# Editing a nanobody against FlgN

Our target is the FlgN protein from Clostridiaceae: MDLKVLIDELIYASQKKEMNLKTLLDLTIAQKSFIKNGDLDKLATAISQKQSTIEKINQMDIDFLNGYNRLKRSLGVTSIEDIDVVKYPALKELKLNISNIMGLLKQIEEIDQNNTKNLKIDFEKVKMDMKKLKEKKQSTKIASSYTKKYAQVQGVFIDHK

Our starting binder is this nanobody: QVQLQESGGGLVQPGGSLRLSCAASGSISSIFIMGWYRQAPGKQRELVAAIGFFGVTFYADSVKGRFTISRDNAKNTVYLQMNSLKPEDTAVYYCTAILASPEDEYWGQGTQVTVSS

Computed backbone of the complex, before any changes:
Amino acid sequence: MDLKVLIDELIYASQKKEMNLKTLLDLTIAQKSFIKNGDLDKLATAISQKQSTIEKINQMDIDFLNGYNRLKRSLGVTSIEDIDVVKYPALKELKLNISNIMGLLKQIEEIDQNNTKNLKIDFEKVKMDMKKLKEKKQSTKIASSYTKKYAQVQGVFIDHK
Amino acid sequence: QVQLQESGGGLVQPGGSLRLSCAASGSISSIFIMGWYRQAPGKQRELVAAIGFFGVTFYADSVKGRFTISRDNAKNTVYLQMNSLKPEDTAVYYCTAILASPEDEYWGQGTQVTVSS
Repeated sequence: MDLKVLIDELIYASQKKEMNLKTLLDLTIAQKSFIKNGDLDKLATAISQKQSTIEKINQMDIDFLNGYNRLKRSLGVTSIEDIDVVKYPALKELKLNISNIMGLLKQIEEIDQNNTKNLKIDFEKVKMDMKKLKEKKQSTKIASSYTKKYAQVQGVFIDHK
Repeated sequence: QVQLQESGGGLVQPGGSLRLSCAASGSISSIFIMGWYRQAPGKQRELVAAIGFFGVTFYADSVKGRFTISRDNAKNTVYLQMNSLKPEDTAVYYCTAILASPEDEYWGQGTQVTVSS
């Protein structure tokens, strides 16, 4: 087991995780836009891609945590903050990558809380619009015997593909 | 405060191509999504394409394979390459930006694209 090889592997893993978190952040901001604008088919696409990306990150975390714990034991430390980067300069990049990862996670969490709230509001609006539509159809059903010739099936905005 | 300036619209024959551009200026320190919506007369506004700061893309089904969205983050500019244009692509195209922090969706003034023989 070569300490330099272990450090290089952790740097590579942190770069891959950072890239997947950037993808997740884009998807999370896109979700916000799709909720706001009622783009429900693209919302479903974004949620599916988020789940796939999260599964990739979870697999990377298993391998990273195992390597990280081996690094800490080899260096005799309990936290990355305890590592002497003057003695181990390659760890500067690892520490920076971990800092960037934590920043991305915070941004995603903040936006996801807002997206969940906005989705609930949109769902209640959809339920209310459907209730109003059913009440209108029931009212016009009584009158429709005289105007049925002009009835048109028009854009029902609740359809999903 | 973000301002969006579209360019590149015009008249083109069916099967032709256009490239739309939209430059964002102002207070754009946040990570954001840029994209394009379109609205034809008498129709609802629809999403055409969107691209995230890190390159994730979305397309309307009607434009997949014909349109390509891209961005230059250094210039805060989004591009829409529109190939194999059809008469049903005729619309006003609006650039949008959605910021990561609270709340603001910004819209350009729109640029006309007309696909006609």

Numbering runs sequentially along each chain, with no antibody scheme. The site is mostly helical, with the target's L27, I29, A30 and F34 offering hydrophobic surface, and its D26, K32, K36 and K42 supplying charge. The binder meets it with all three CDR loops and some framework.

Structures and binding effects here are computed estimates, untested by experiment. We compare each variant with the best design so far, the reference.

## A100->I

A100->I — predicted call: much worse. In CDR3, the small A100 rests against the target's I29. With isoleucine, no reliable complex emerges, perhaps because a branched hydrophobic side chain needs more room than this spot allows.

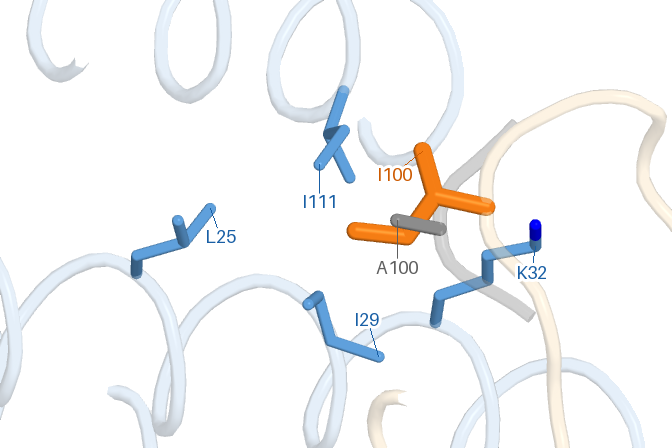
A100->I overlaid on the earlier pose near target I29 and K32, with the old side chain gray, the new one orange and target residues blue. Each close-up shows one of several predicted models, with close polar atoms joined by dashes; the description keeps to bonds found in a majority of the models.

## I33->P + F53->K + S101->F

Now, when it comes to I33->P + F53->K + S101->F, predicted binding gets far worse, and the pose becomes uncertain. In the reference, I33 in CDR1 lies against target D26, I29 and A30, while the backbones of F53 and S101 hydrogen-bond to target D26 and K32. Proline may distort CDR1, but we can't separate these edits.

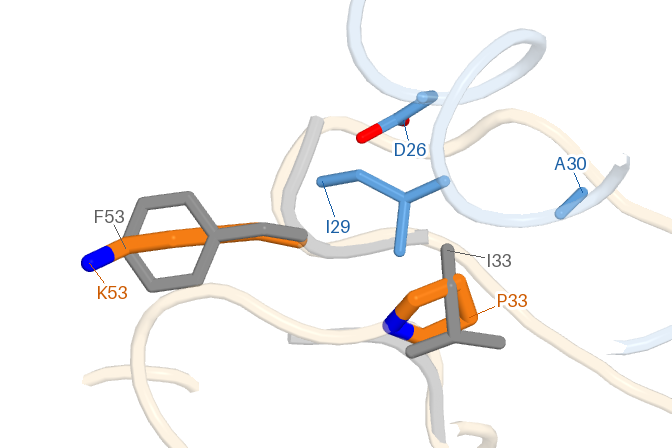
I33->P and F53->K on the earlier pose, near target D26, I29 and A30.

## V56->R + A100->L

Think of V56->R + A100->L as a major downgrade to predicted binding. V56 in CDR2 nestles against target T23, D26 and L27, and the variant has no dependable placement. Arginine may crowd that spot, or leucine may repeat isoleucine's trouble at 100.

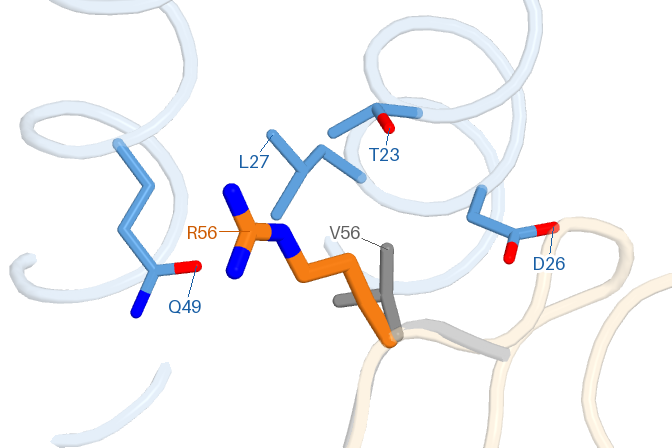
V56->R on the earlier pose, among target T23, D26, L27 and Q49.

## I31->L

I31->L — predicted call: much worse. I31 in CDR1 only grazes target L25, I29 and Q107, yet its isomer leaves the docking unresolved. Such light contacts don't explain the loss.

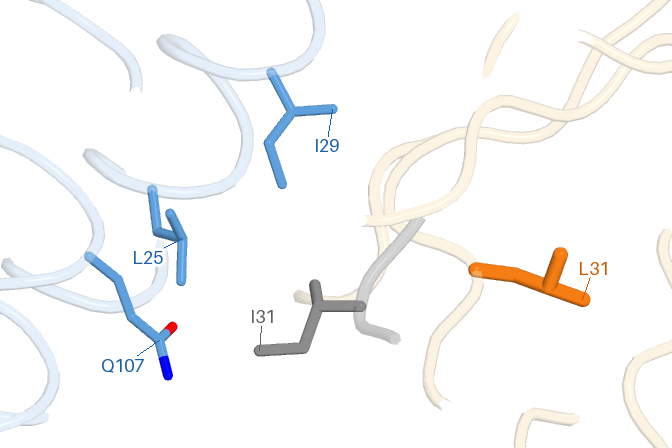
I31->L on the earlier pose, beside target L25, I29 and Q107.

## F32->H

Now, when it comes to F32->H, predicted binding gets better. This CDR1 phenylalanine has no lasting contact, whereas histidine settles against target L25 and I29, although binder E105 stops packing against target K36. A smaller, polar ring plausibly suits a hydrophobic patch bordered by the target's D26. This becomes our reference.

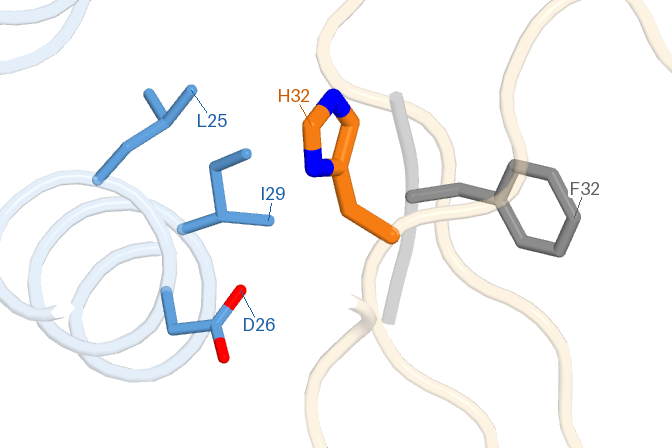
F32->H beside target L25, D26 and I29.

## H32->F + F53->Y + L99->Y

Think of H32->F + F53->Y + L99->Y as a steep downgrade in modeled binding. We give up the histidine and alter residues whose backbones bond to target D26 and K32, and no credible pose remains. The starting design docks with F32, so the tyrosines probably contribute.

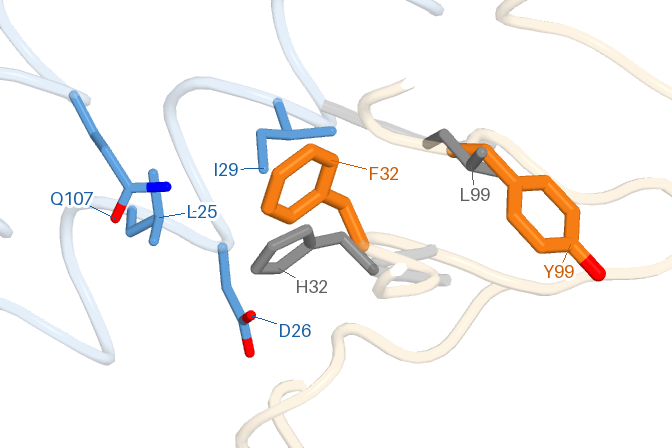
H32->F and L99->Y on the earlier pose, with target L25, D26, I29 and Q107.

## F58->E

F58->E — predicted call: much worse. F58 in CDR2 covers target A30, F34 and A46. Glutamate leaves no trustworthy complex, likely because burying a charge on that nonpolar surface is costly.

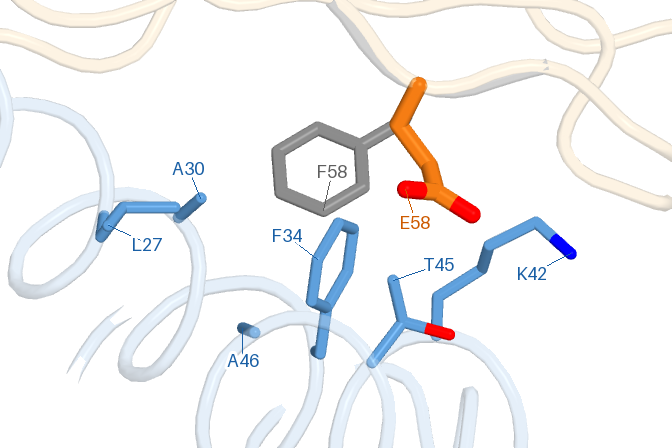
F58->E on the earlier pose, facing target A30, F34 and A46.

## F53->L + E103->D

Now, when it comes to F53->L + E103->D, predicted binding improves. Leucine keeps the backbone hydrogen bond from 53 to target D26. In CDR3, E103 has no steady partner, while the shorter aspartate just brushes target K36. These small shifts don't clearly explain the gain, but both edits enter the reference.

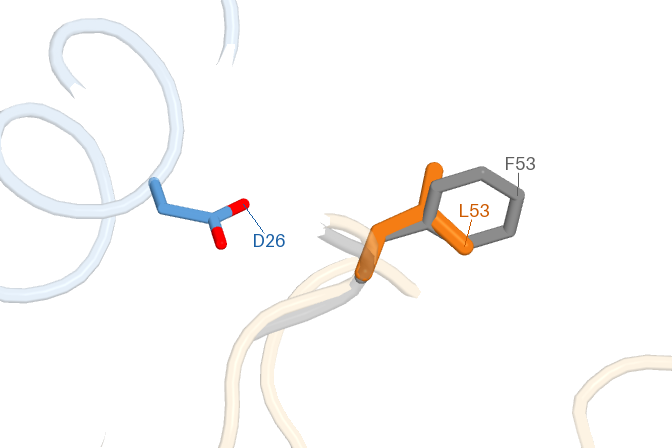
F53->L next to target D26.

## F58->D

Think of F58->D as a large downgrade to expected binding. The reference ring spans target L27, A30, F34, T45 and A46, and with aspartate the binder finds no convincing position. Both acids point to a patch that dislikes negative charge.

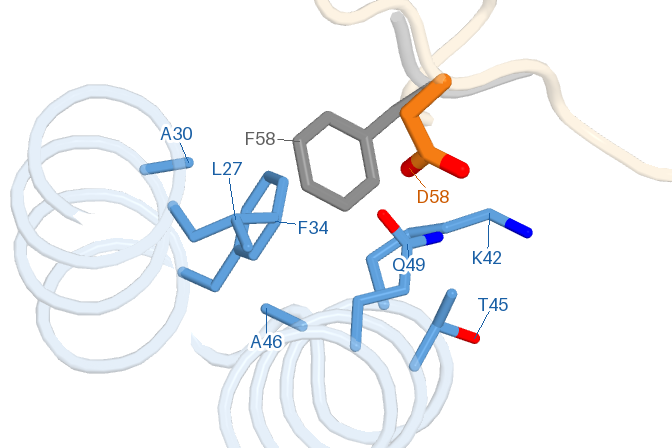
F58->D on the earlier pose, facing target L27, A30, F34, T45 and A46.

## G52->N + I98->N

G52->N + I98->N — predicted call: much worse. G52 in CDR2 lightly touches target D26, and I98 in CDR3 leans on target S33. The variant can't be placed with confidence. Crowding at 52 or lost hydrophobic packing at 98 could each be responsible.

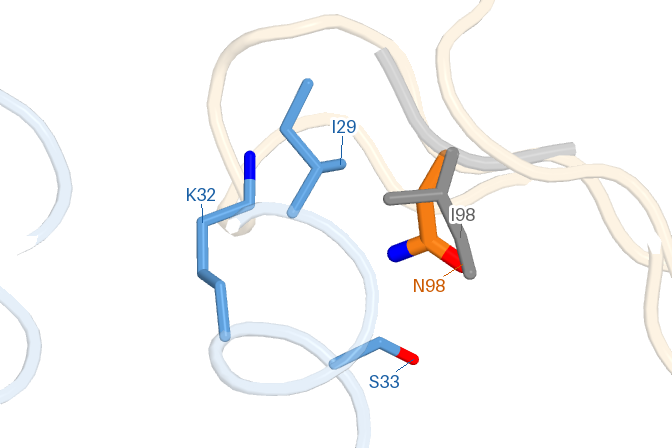
I98->N on the earlier pose, near target I29, K32 and S33.

## F54->V

Now, when it comes to F54->V, predicted binding gets worse. The CDR2 ring packs against target K22 and D26; valine meets M19, K22 and T23 instead, keeping the backbone bond to D26. Binder Y37 gains packing with target N37, but binder H32 and G55 lose their hydrogen bonds to D26. So the ring may help hold its neighbors around that aspartate.

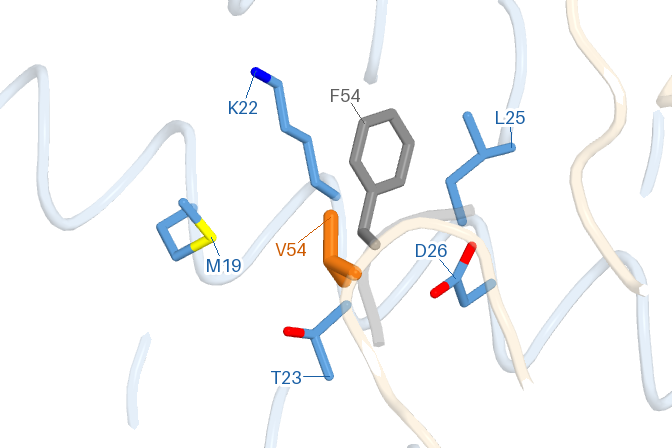
F54->V among target M19, K22, T23 and D26.

## H32->R + Y59->W + A100->D

Think of H32->R + Y59->W + A100->D as a predicted downgrade to binding. Arginine keeps target I29 and hydrogen-bonds to Q107, but abandons histidine's contacts with L25 and D26. W59 retains the backbone bond to target K42, while D100 loses alanine's hold on target I29 and K32.

Elsewhere, binder E105 gains a salt bridge to target K36, but binder D61 loses its bridge to K42, and L99 its backbone bond to K32. The losses seem to outweigh the gains, though no single edit can be blamed.

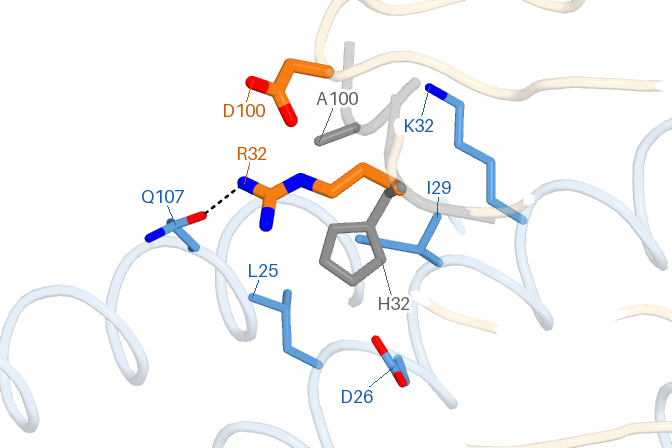
H32->R and A100->D with target L25, D26, I29, K32 and Q107.

## L53->F + I98->F + P102->G

L53->F + I98->F + P102->G — predicted call: better. Position 53 keeps its backbone bond to target D26. Where I98 reaches only target S33, phenylalanine spreads across I29, K32 and S33. Glycine replaces a proline that skims the target, and its backbone bonds to target K32, as those of binder L99, A100 and S101 let go.

Binder Y37, L47 and F58 also add packing. A broader ring and a more flexible CDR3 may seat the binder better, but the credit is shared. We carry all three forward.

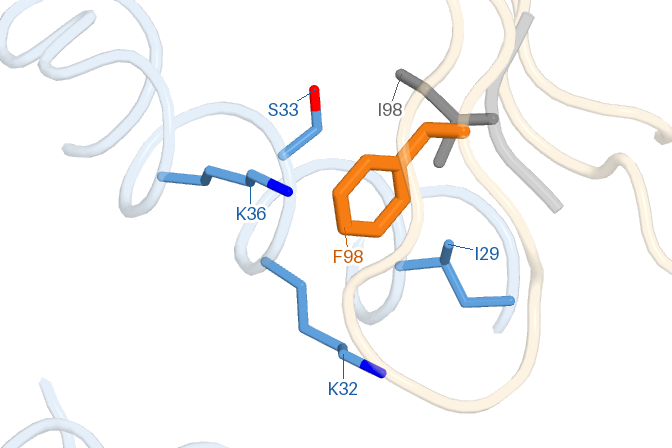
I98->F beside target I29, K32, S33 and K36.

## F54->Y + F58->A + F98->Y

Now, when it comes to F54->Y + F58->A + F98->Y, predicted binding stays about where it was. Y54 keeps the old contacts and adds target L104, and Y98 packs as phenylalanine does. A58 gives up the broad patch, merely grazing target F34 and K42. Binder D103 switches its salt bridge from target K32 to K36.

Gains may offset losses here. Notice that position 58 can lose its ring in this company, suggesting that charge is the acids' bigger problem. The reference stands.

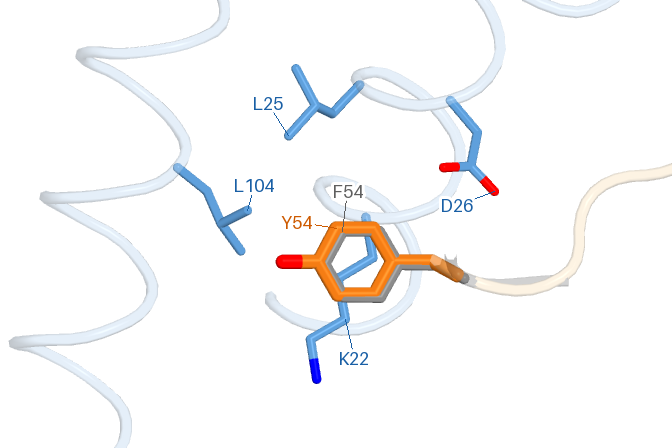
F54->Y among target K22, L25, D26 and L104.

## H32->Y + F98->W + D103->V

Think of H32->Y + F98->W + D103->V as a severe downgrade to computed binding, with no settled pose. We enlarge the rings that share the target's I29, and remove binder D103's salt bridge to target K32. Crowding and lost charge pairing are both plausible causes.

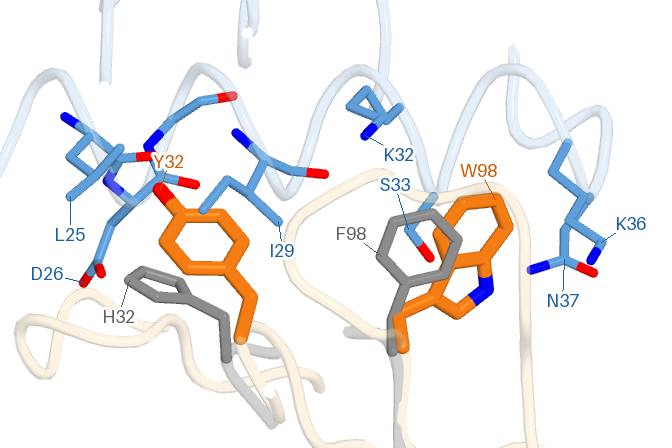
H32->Y and F98->W on the earlier pose, with target D26, I29, K32 and S33.

## F54->R + F58->Y

F54->R + F58->Y — predicted call: much worse. Both CDR2 rings pack against the target in the reference, and the variant has no reliable docking. Arginine may be repelled by target K22, or the new hydroxyl may fit poorly on the patch around target F34.

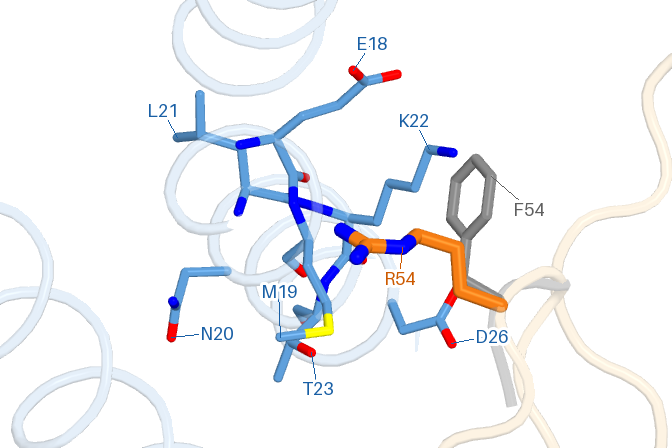
F54->R on the earlier pose, near target K22, T23 and D26.

## S101->D + G102->N

Now, when it comes to S101->D + G102->N, predicted binding is essentially unchanged. Neither residue at 101 holds a steady contact, and asparagine drops glycine's backbone bond to target K32. That bond appears dispensable here. We keep the reference.

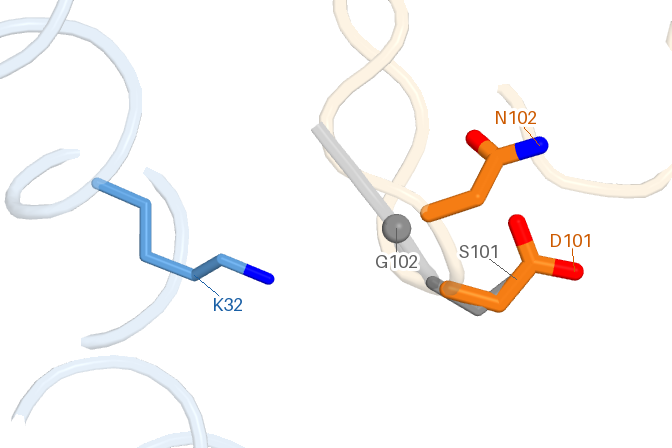
S101->D and G102->N near target K32.

## The resulting design

Our overall best carries F32->H + I98->F + P102->G + E103->D, with position 53 back at phenylalanine. It has a confidently modeled interface and is predicted to bind far better than the start.

Its sequence is: QVQLQESGGGLVQPGGSLRLSCAASGSISSIHIMGWYRQAPGKQRELVAAIGFFGVTFYADSVKGRFTISRDNAKNTVYLQMNSLKPEDTAVYYCTAFLASGDDEYWGQGTQVTVSS

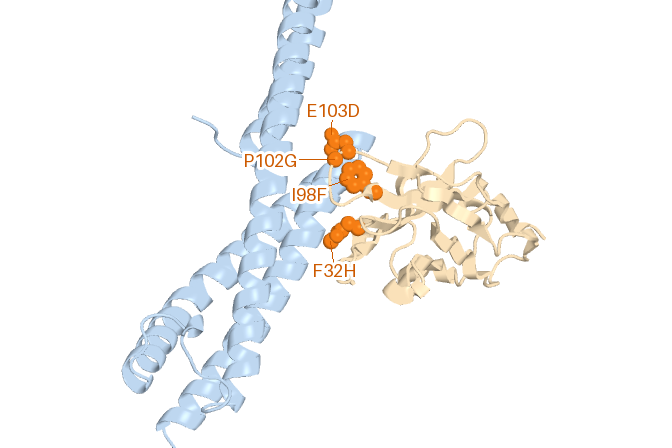
The final complex, with the target pale blue, the binder pale orange and side chains that differ from the start as orange spheres.

## What this target wants

The predictions favor a binder that surrounds the target's D26 with hydrogen bonds, from histidine at 32 and the backbone of 53 through 56. They favor an aromatic ring at 54 and an uncharged residue at 58, where phenylalanine covers the patch around target F34. Binder I33 and V56 supply compact hydrophobic packing.

In CDR3, the favored combination has phenylalanine at 98 across target I29, K32 and S33, alanine at 100, and aspartate at 103 near the target's lysines. Positions 101 and 102 look more forgiving. In the framework, binder Y37 bonds to target N37 and D39, L47 packs against target F34, and D61 pairs with target K42.

The predictions argue against acids at 58, valine at 54, isoleucine at 100 and leucine at 31. Arginine at 32, 54 or 56 also looks unpromising, though we only see it alongside other edits.